Q: The target is a YkgJ family cysteine cluster protein from Novosphingobium, possibly one domain of it.
Target sequence: MSAAAPDLTLESRLCLACGLCCDGTLYEDAKIREDEISDVESIGLTTSRNAQGHPTFAFACHYLDGACCTRYEQWRPSVCSKFFCRVQQRARAGELTEGQALEKIAAARQLVTEVKAVLPDGMPIVEARHHFTRIAARQPDLSPIEARFAVKMFVLERFLDLEFRKADKGHLPAASTSSTPA
Starting nanobody sequence: QVQLVESGGGLVQTGDSLRLSCAASGRTFNILVMGWFRQAPGKERELVAAILWNGGVTYYADFAKGRFTISRDNAKNMLYLRMSSLKPEDTAVYYCAAFVVDEDGEHSGPKFYWGQGTQVTVSS
Residues are numbered straight along each chain. Every structure and every verdict on binding here is inferred from computed models; nothing was measured. What does the first round, tyrosine in place of Leu52 in CDR2, do?

A: Predicted binding is greatly improved, so Tyr52 is carried forward. In the model, the binder's Leu52 lies against the target's Leu142 and Ala147, and Tyr52 touches the same two residues. The one listed gain is nearby, where the binder's Val33 now also meets the target's Val151. These contacts alone don't account for so large a change.

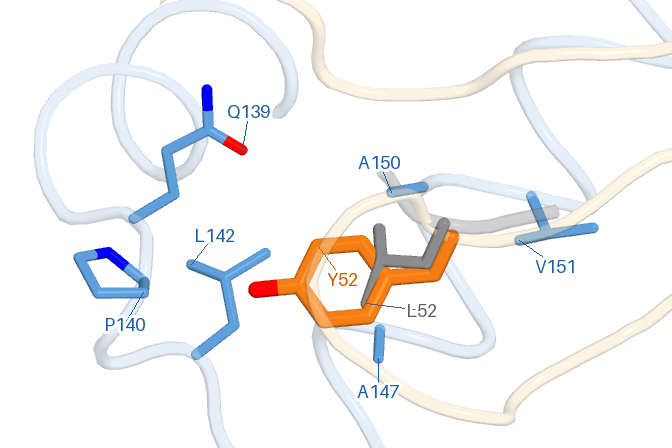
Tyrosine in place of Leu52, with the old side chain in gray, the new one in orange and target residues including Leu142, Ala147 and Val151 in blue. The close-ups each come from a single predicted structure, whose polar contacts are dashed; a bond that most other predictions lack is treated as absent in the text.

Q: Starting from that design, what about two substitutions together: phenylalanine in place of Tyr52, and tyrosine in place of Phe99 in CDR3?

A: The pair underperforms the best design so far in silico, and Tyr52 and Phe99 stay. Phe52 keeps Leu142 and Ala147 and adds the target's Ala150, while Tyr99 holds the same two target phenylalanines, Phe132 and Phe154, as before. What disappears is a contact between the binder's Asn54 and the target's Pro140. That loss may contribute, but the round can't say which substitution is to blame.

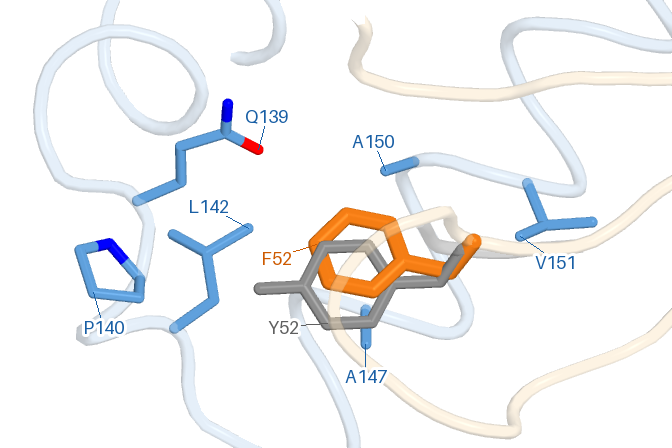
Phenylalanine in place of Tyr52, near the target's Leu142, Ala147 and Ala150.

Q: What if glutamine replaces Leu32 in CDR1 while tryptophan replaces Thr58 in CDR2?

A: Predicted binding is greatly reduced, and neither substitution is kept. Leu32 had nestled among the target's Phe132, Ala136, Gln139 and Ala150; Gln32 has no lasting contact. Thr58 had been at the edge, just grazing Val151, whereas Trp58 covers Phe132, Ile135, Ala136, Pro140 and Leu142. The nanobody also docks differently, so the contacts are not like for like. Polar glutamine is probably a poor match for this largely nonpolar patch, though the tryptophan could equally be at fault.

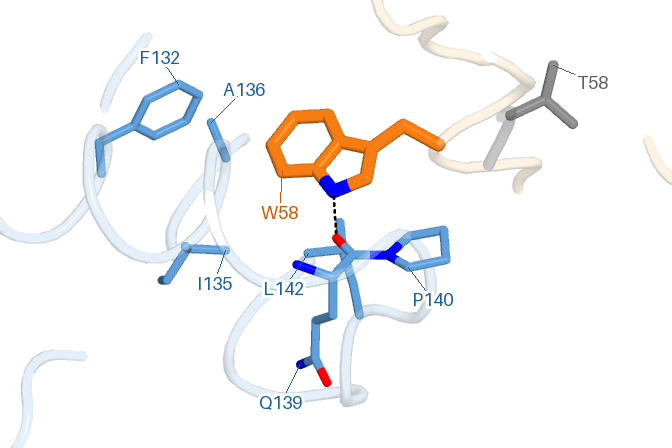
Tryptophan in place of Thr58, with the old binder laid onto the new pose, near the target's Phe132, Ile135, Ala136, Pro140 and Leu142.

Q: In CDR3, what do leucine in place of Pro110 and asparagine in place of Phe112 do together?

A: Predicted binding is essentially unchanged, so the best design so far stands. Leu110 still rests on the target's Phe132. Phe112 had touched Phe154 and Arg158; Asn112 gives up Phe154 but hydrogen-bonds to Arg158. The backbone of the binder's Ala98 also gains a hydrogen bond to Arg158, while Asn54 loses its hydrogen bond to the target's Gln139. Gains and losses may roughly cancel.

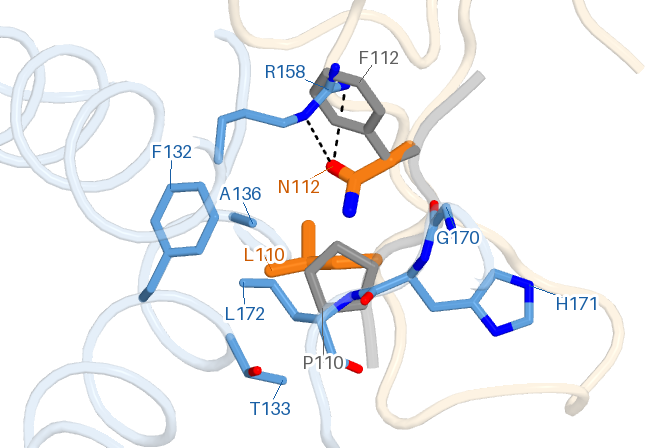
Leucine in place of Pro110 and asparagine in place of Phe112, near the target's Phe132 and Arg158.

Q: And glutamate in place of Val33 in CDR1?

A: This one underperforms by a wide margin in silico, and Val33 remains. Val33 fits against the target's Ala150, Val151 and Phe154, all nonpolar. With Glu33, the modelling no longer finds a placement it trusts, so there are no new contacts to compare. The likely reason is that a negative charge is costly to bury among such side chains. Only one residue changes, so the loss belongs to it.

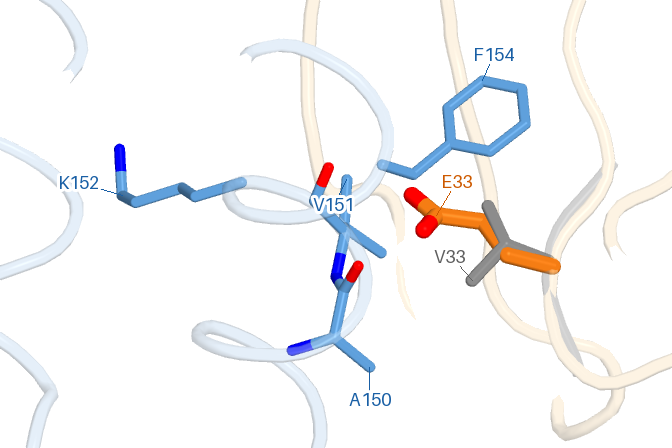
Glutamate in place of Val33, laid onto the earlier design's pose, near the target's Ala150, Val151 and Phe154.

Q: What happens with phenylalanine in place of Leu32, alongside serine in place of Asn54 in CDR2?

A: Predicted binding is improved, and both substitutions are carried forward. Phe32 keeps all of Leu32's contacts (Phe132, Ala136, Gln139 and Ala150) and adds the target's Ile135 and Leu142. Ser54 does what Asn54 did, hydrogen-bonding to Gln139 and touching Pro140. Nearby, Val33 gains Phe132, and Pro110 trades Phe132 for Thr133. The larger aromatic side chain at 32 may cover more of the nonpolar patch, but the two changes are never tested apart.

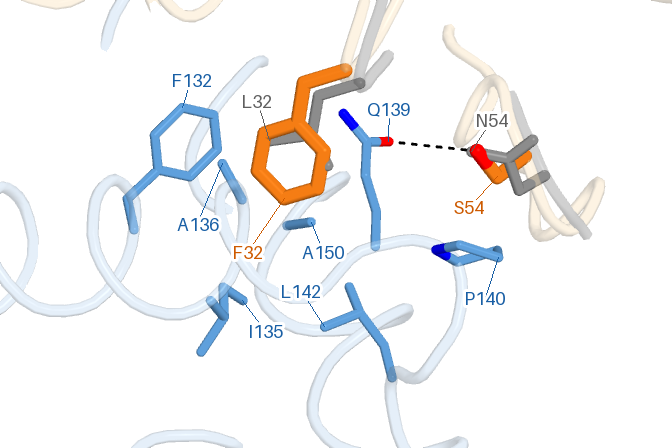
Phenylalanine in place of Leu32 and serine in place of Asn54, near the target's Phe132, Ile135, Gln139, Pro140 and Leu142.

Q: With those two in place, what does methionine do in place of Tyr59 in CDR2?

A: Predicted binding holds level, so Tyr59 stays in the best design so far. Tyr59 hydrogen-bonds to the target's Glu114 and lies along Val151, Lys152 and Val155. Met59 keeps only Lys152 and Val155. Elsewhere, the binder's Phe112 gains Glu157 and its Trp114 gains Arg158, while Val33 loses Phe132. An uncharged, flexible side chain seems acceptable here, even without the hydrogen bond.

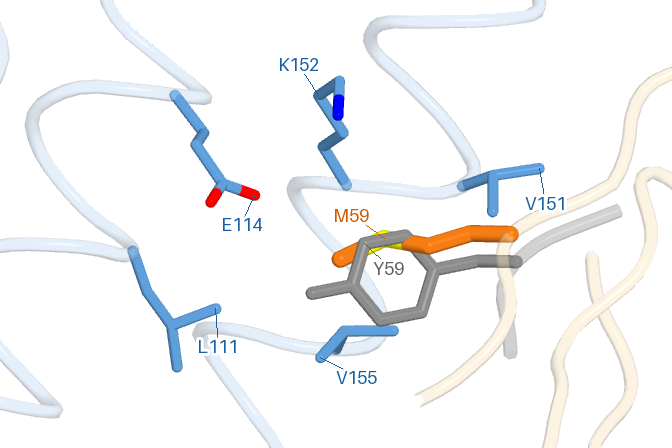
Methionine in place of Tyr59, near the target's Glu114, Val151, Lys152 and Val155.

Q: Does arginine in place of Tyr59 behave the same way?

A: No. Predicted binding drops sharply, and Tyr59 is retained. Arg59 might have been expected to pair with the target's acidic Glu114, yet the model offers no reliable placement for the complex. One plausible cause is the target's Lys152, which Tyr59 touches: a second positive charge beside it would be repelled. Methionine brings no such charge, which fits its milder result.

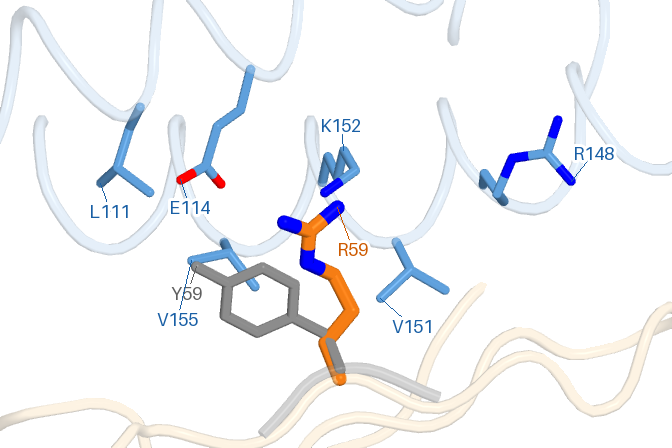
Arginine in place of Tyr59, laid onto the earlier design's pose, near the target's Glu114, Arg148, Val151, Lys152 and Val155.

Q: What about lysine in place of Ala50, also in CDR2?

A: Lysine is heavily unfavorable in the predictions, and Ala50 stays. Ala50 is a small residue resting on the target's Phe154. Once it becomes Lys50, the modelled complex loses any dependable arrangement. A long, positively charged side chain probably doesn't suit a spot where a tiny nonpolar one meets an aromatic ring. Size and charge change together, so their shares can't be separated.

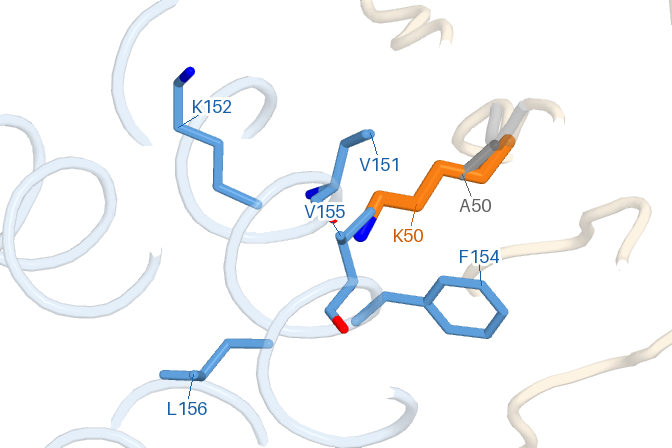
Lysine in place of Ala50, laid onto the earlier design's pose, near the target's Phe154 and Val155.

Q: In CDR3, how do phenylalanine in place of Val101 and leucine in place of Phe112 fare as a pair?

A: They make no real difference to predicted binding, and the best design so far is kept. Val101 touches only the target's Ala136; Phe101 reaches Thr133 and Ala137 as well. Leu112 keeps Arg158 but loses Phe154. The nanobody shifts somewhat on the target, and two contacts vanish: Val33 with Phe132, and Pro110 with Thr133. The extra contacts at 101 may be offset by those losses.

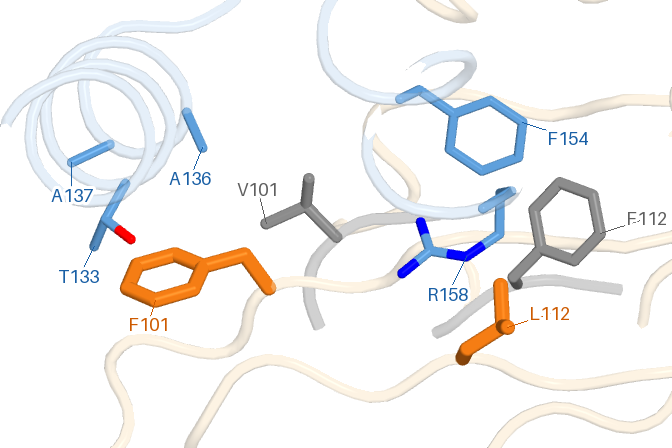
Phenylalanine in place of Val101 and leucine in place of Phe112, near the target's Thr133, Ala136, Ala137, Phe154 and Arg158.

Q: In CDR1, what do valine in place of Ile31 and phenylalanine in place of Val33 do?

A: The pair falls far behind in silico, and both original residues stay. Ile31 contributes a hydrogen bond from its backbone to the target's Gln139, while Val33 fits against Phe132, Ala150 and Phe154. With the two substitutions, no convincing complex is predicted. Phenylalanine is nonpolar like valine but much larger, so crowding at 33 is a reasonable suspicion. It remains unproven, because Ile31 changes too.

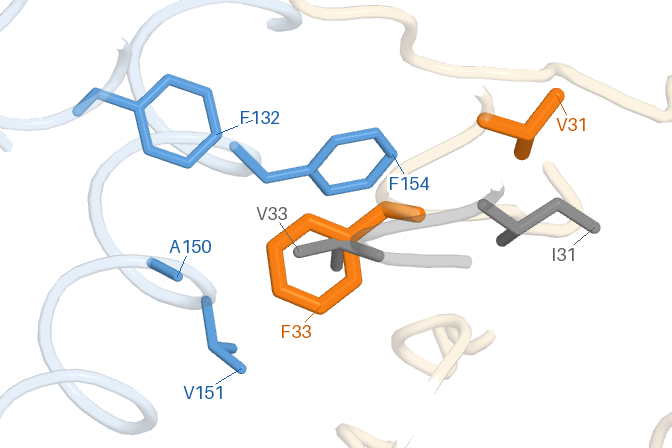
Valine in place of Ile31 and phenylalanine in place of Val33, near the target's Phe132, Ala150, Val151 and Phe154.

Q: What if aspartate replaces Phe99 and valine replaces Phe112, both in CDR3?

A: This pair outperforms the best design so far in silico and becomes the new one. Asp99 still touches the target's Phe132 and Phe154, and it adds a salt bridge with Arg158. Val112 keeps Phe112's contact with Arg158 but drops Phe154. Pro110 regains Phe132. Opposite charges meeting at 99 and Arg158 offer a natural explanation, though the pair is not split, so the credit stays shared.

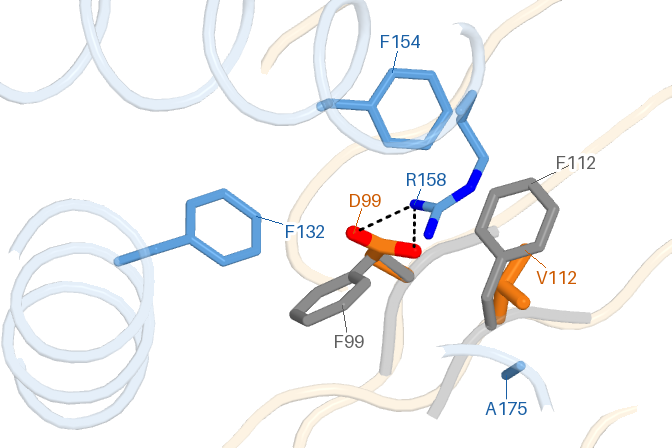
Aspartate in place of Phe99 and valine in place of Phe112, near the target's Phe132, Phe154 and Arg158.

Q: From this design, what do phenylalanine in place of Tyr59 and serine in place of Val101 do?

A: Predicted binding is unchanged, so Tyr59 and Val101 stay. Phe59 keeps Val151 and Val155 but loses the hydrogen bond to the target's Glu114 and the contact with Lys152. Ser101 only skims Ala136 and Gln139. Like methionine before it, phenylalanine suggests that the hydrogen bond at 59 is not essential to the prediction.

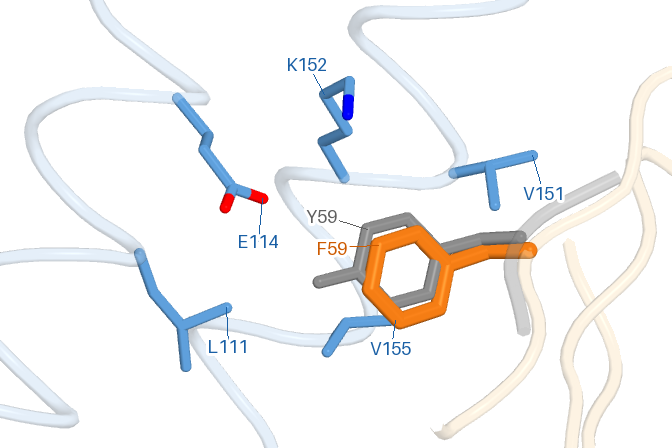
Phenylalanine in place of Tyr59, near the target's Glu114, Val151, Lys152 and Val155.

Q: And isoleucine in place of Tyr52?

A: It comes out even with the best design so far, and Tyr52 is kept. Ile52 lets go of the target's Leu142, holds on to Ala147, and adds Ala150 and Val151. Val101 also picks up Thr133. One set of nonpolar contacts appears to stand in for another, so the aromatic ring is not strictly required in this later design.

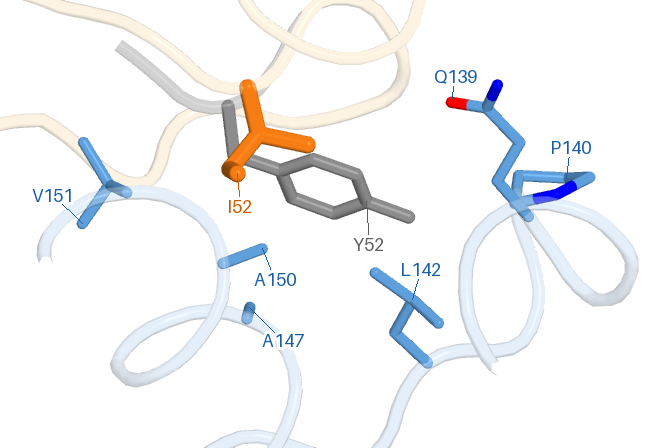
Isoleucine in place of Tyr52, near the target's Leu142, Ala147, Ala150 and Val151.

Q: What does tyrosine in place of Val101 change?

A: Little: predicted binding stays where it was, and so does Val101. Tyr101 touches the target's Ala136, as valine does, and adds Ala137. Along with the phenylalanine and serine rounds, this suggests that position 101 has only a modest influence.

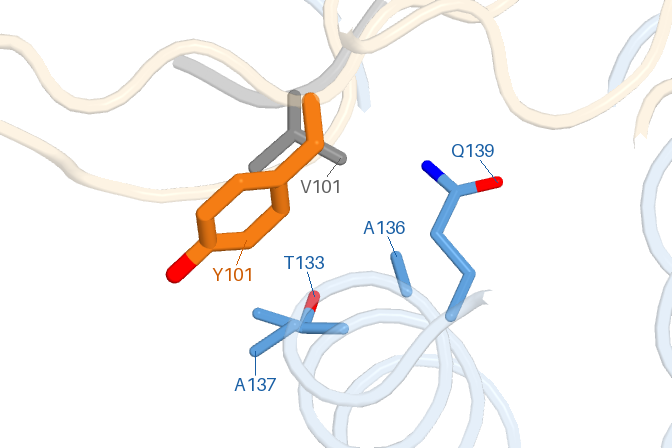
Tyrosine in place of Val101, near the target's Thr133, Ala136, Ala137 and Gln139.

Q: And leucine in place of Val112?

A: Again there is no meaningful change, and Val112 stays. Both side chains rest on the target's Arg158; with Leu112, the binder's Pro110 also gains Ala136. The slightly larger nonpolar side chain brings no predicted advantage.

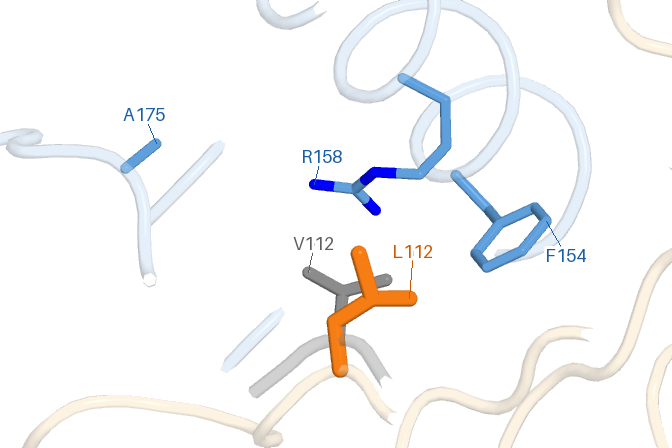
Leucine in place of Val112, near the target's Phe154 and Arg158.

Q: What about tryptophan in place of Phe32, together with phenylalanine in place of Ile51 in CDR2?

A: Predicted binding is reduced, so neither is adopted. Trp32 meets the same six target residues as Phe32, and Phe51, like Ile51, just reaches Val151. The losses are next door: Val33 no longer touches Phe132, and Ser54 loses both its hydrogen bond to Gln139 and its contact with Pro140. Val57 gains Val151. The added bulk may disturb these neighbors, but the round doesn't show which substitution matters.

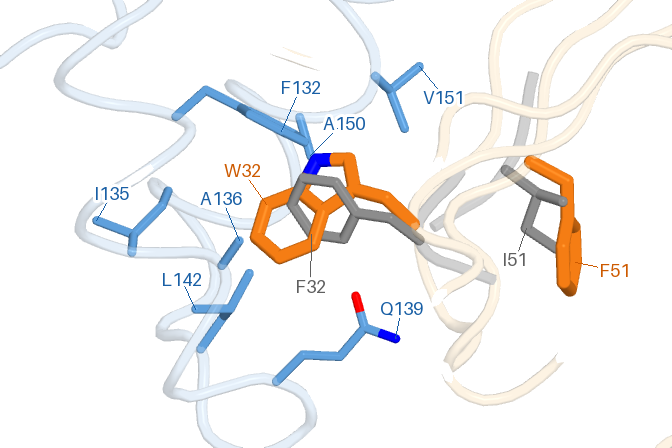
Tryptophan in place of Phe32 and phenylalanine in place of Ile51, near the target's Phe132, Ile135, Ala136, Gln139, Leu142 and Val151.

Q: Which design is the overall best?

A: It is the one carrying Phe32, Tyr52, Ser54, Asp99 and Val112, and its predicted binding is far better than the starting nanobody's.
Final sequence: QVQLVESGGGLVQTGDSLRLSCAASGRTFNIFVMGWFRQAPGKERELVAAIYWSGGVTYYADFAKGRFTISRDNAKNMLYLRMSSLKPEDTAVYYCAADVVDEDGEHSGPKVYWGQGTQVTVSS

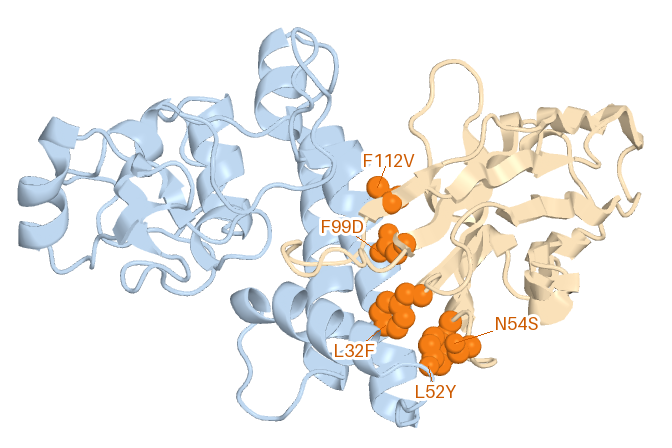
The whole final complex, with the target in pale blue, the binder in pale orange, and the side chains that differ from the start as orange spheres.

Q: What does this target want from a binder?

A: The predictions favor a mostly nonpolar surface with a few well-placed polar contacts. At the center, position 33 favors a compact nonpolar residue: valine works, glutamate fails, and phenylalanine fails alongside a change at 31. Position 50 favors small alanine over lysine.

Position 32 faces the target's Phe132, Ile135, Ala136 and Leu142. Phenylalanine looks best there, while glutamine and tryptophan each appear in weaker pairs. At 52, tyrosine clearly beats the original leucine, and isoleucine later matches it. Position 59 accepts tyrosine, methionine or, in a pair, phenylalanine, but not arginine beside Lys152.

For polar contacts, serine at 54 can reach Gln139, and aspartate at 99 can pair with Arg158; each arrived in an improved pair, so its own share is uncertain. Positions 101 and 112 tolerate varied side chains and seem less promising places to seek gains. Above all, the predictions advise against putting charge into the nonpolar center, or positive charge near Lys152.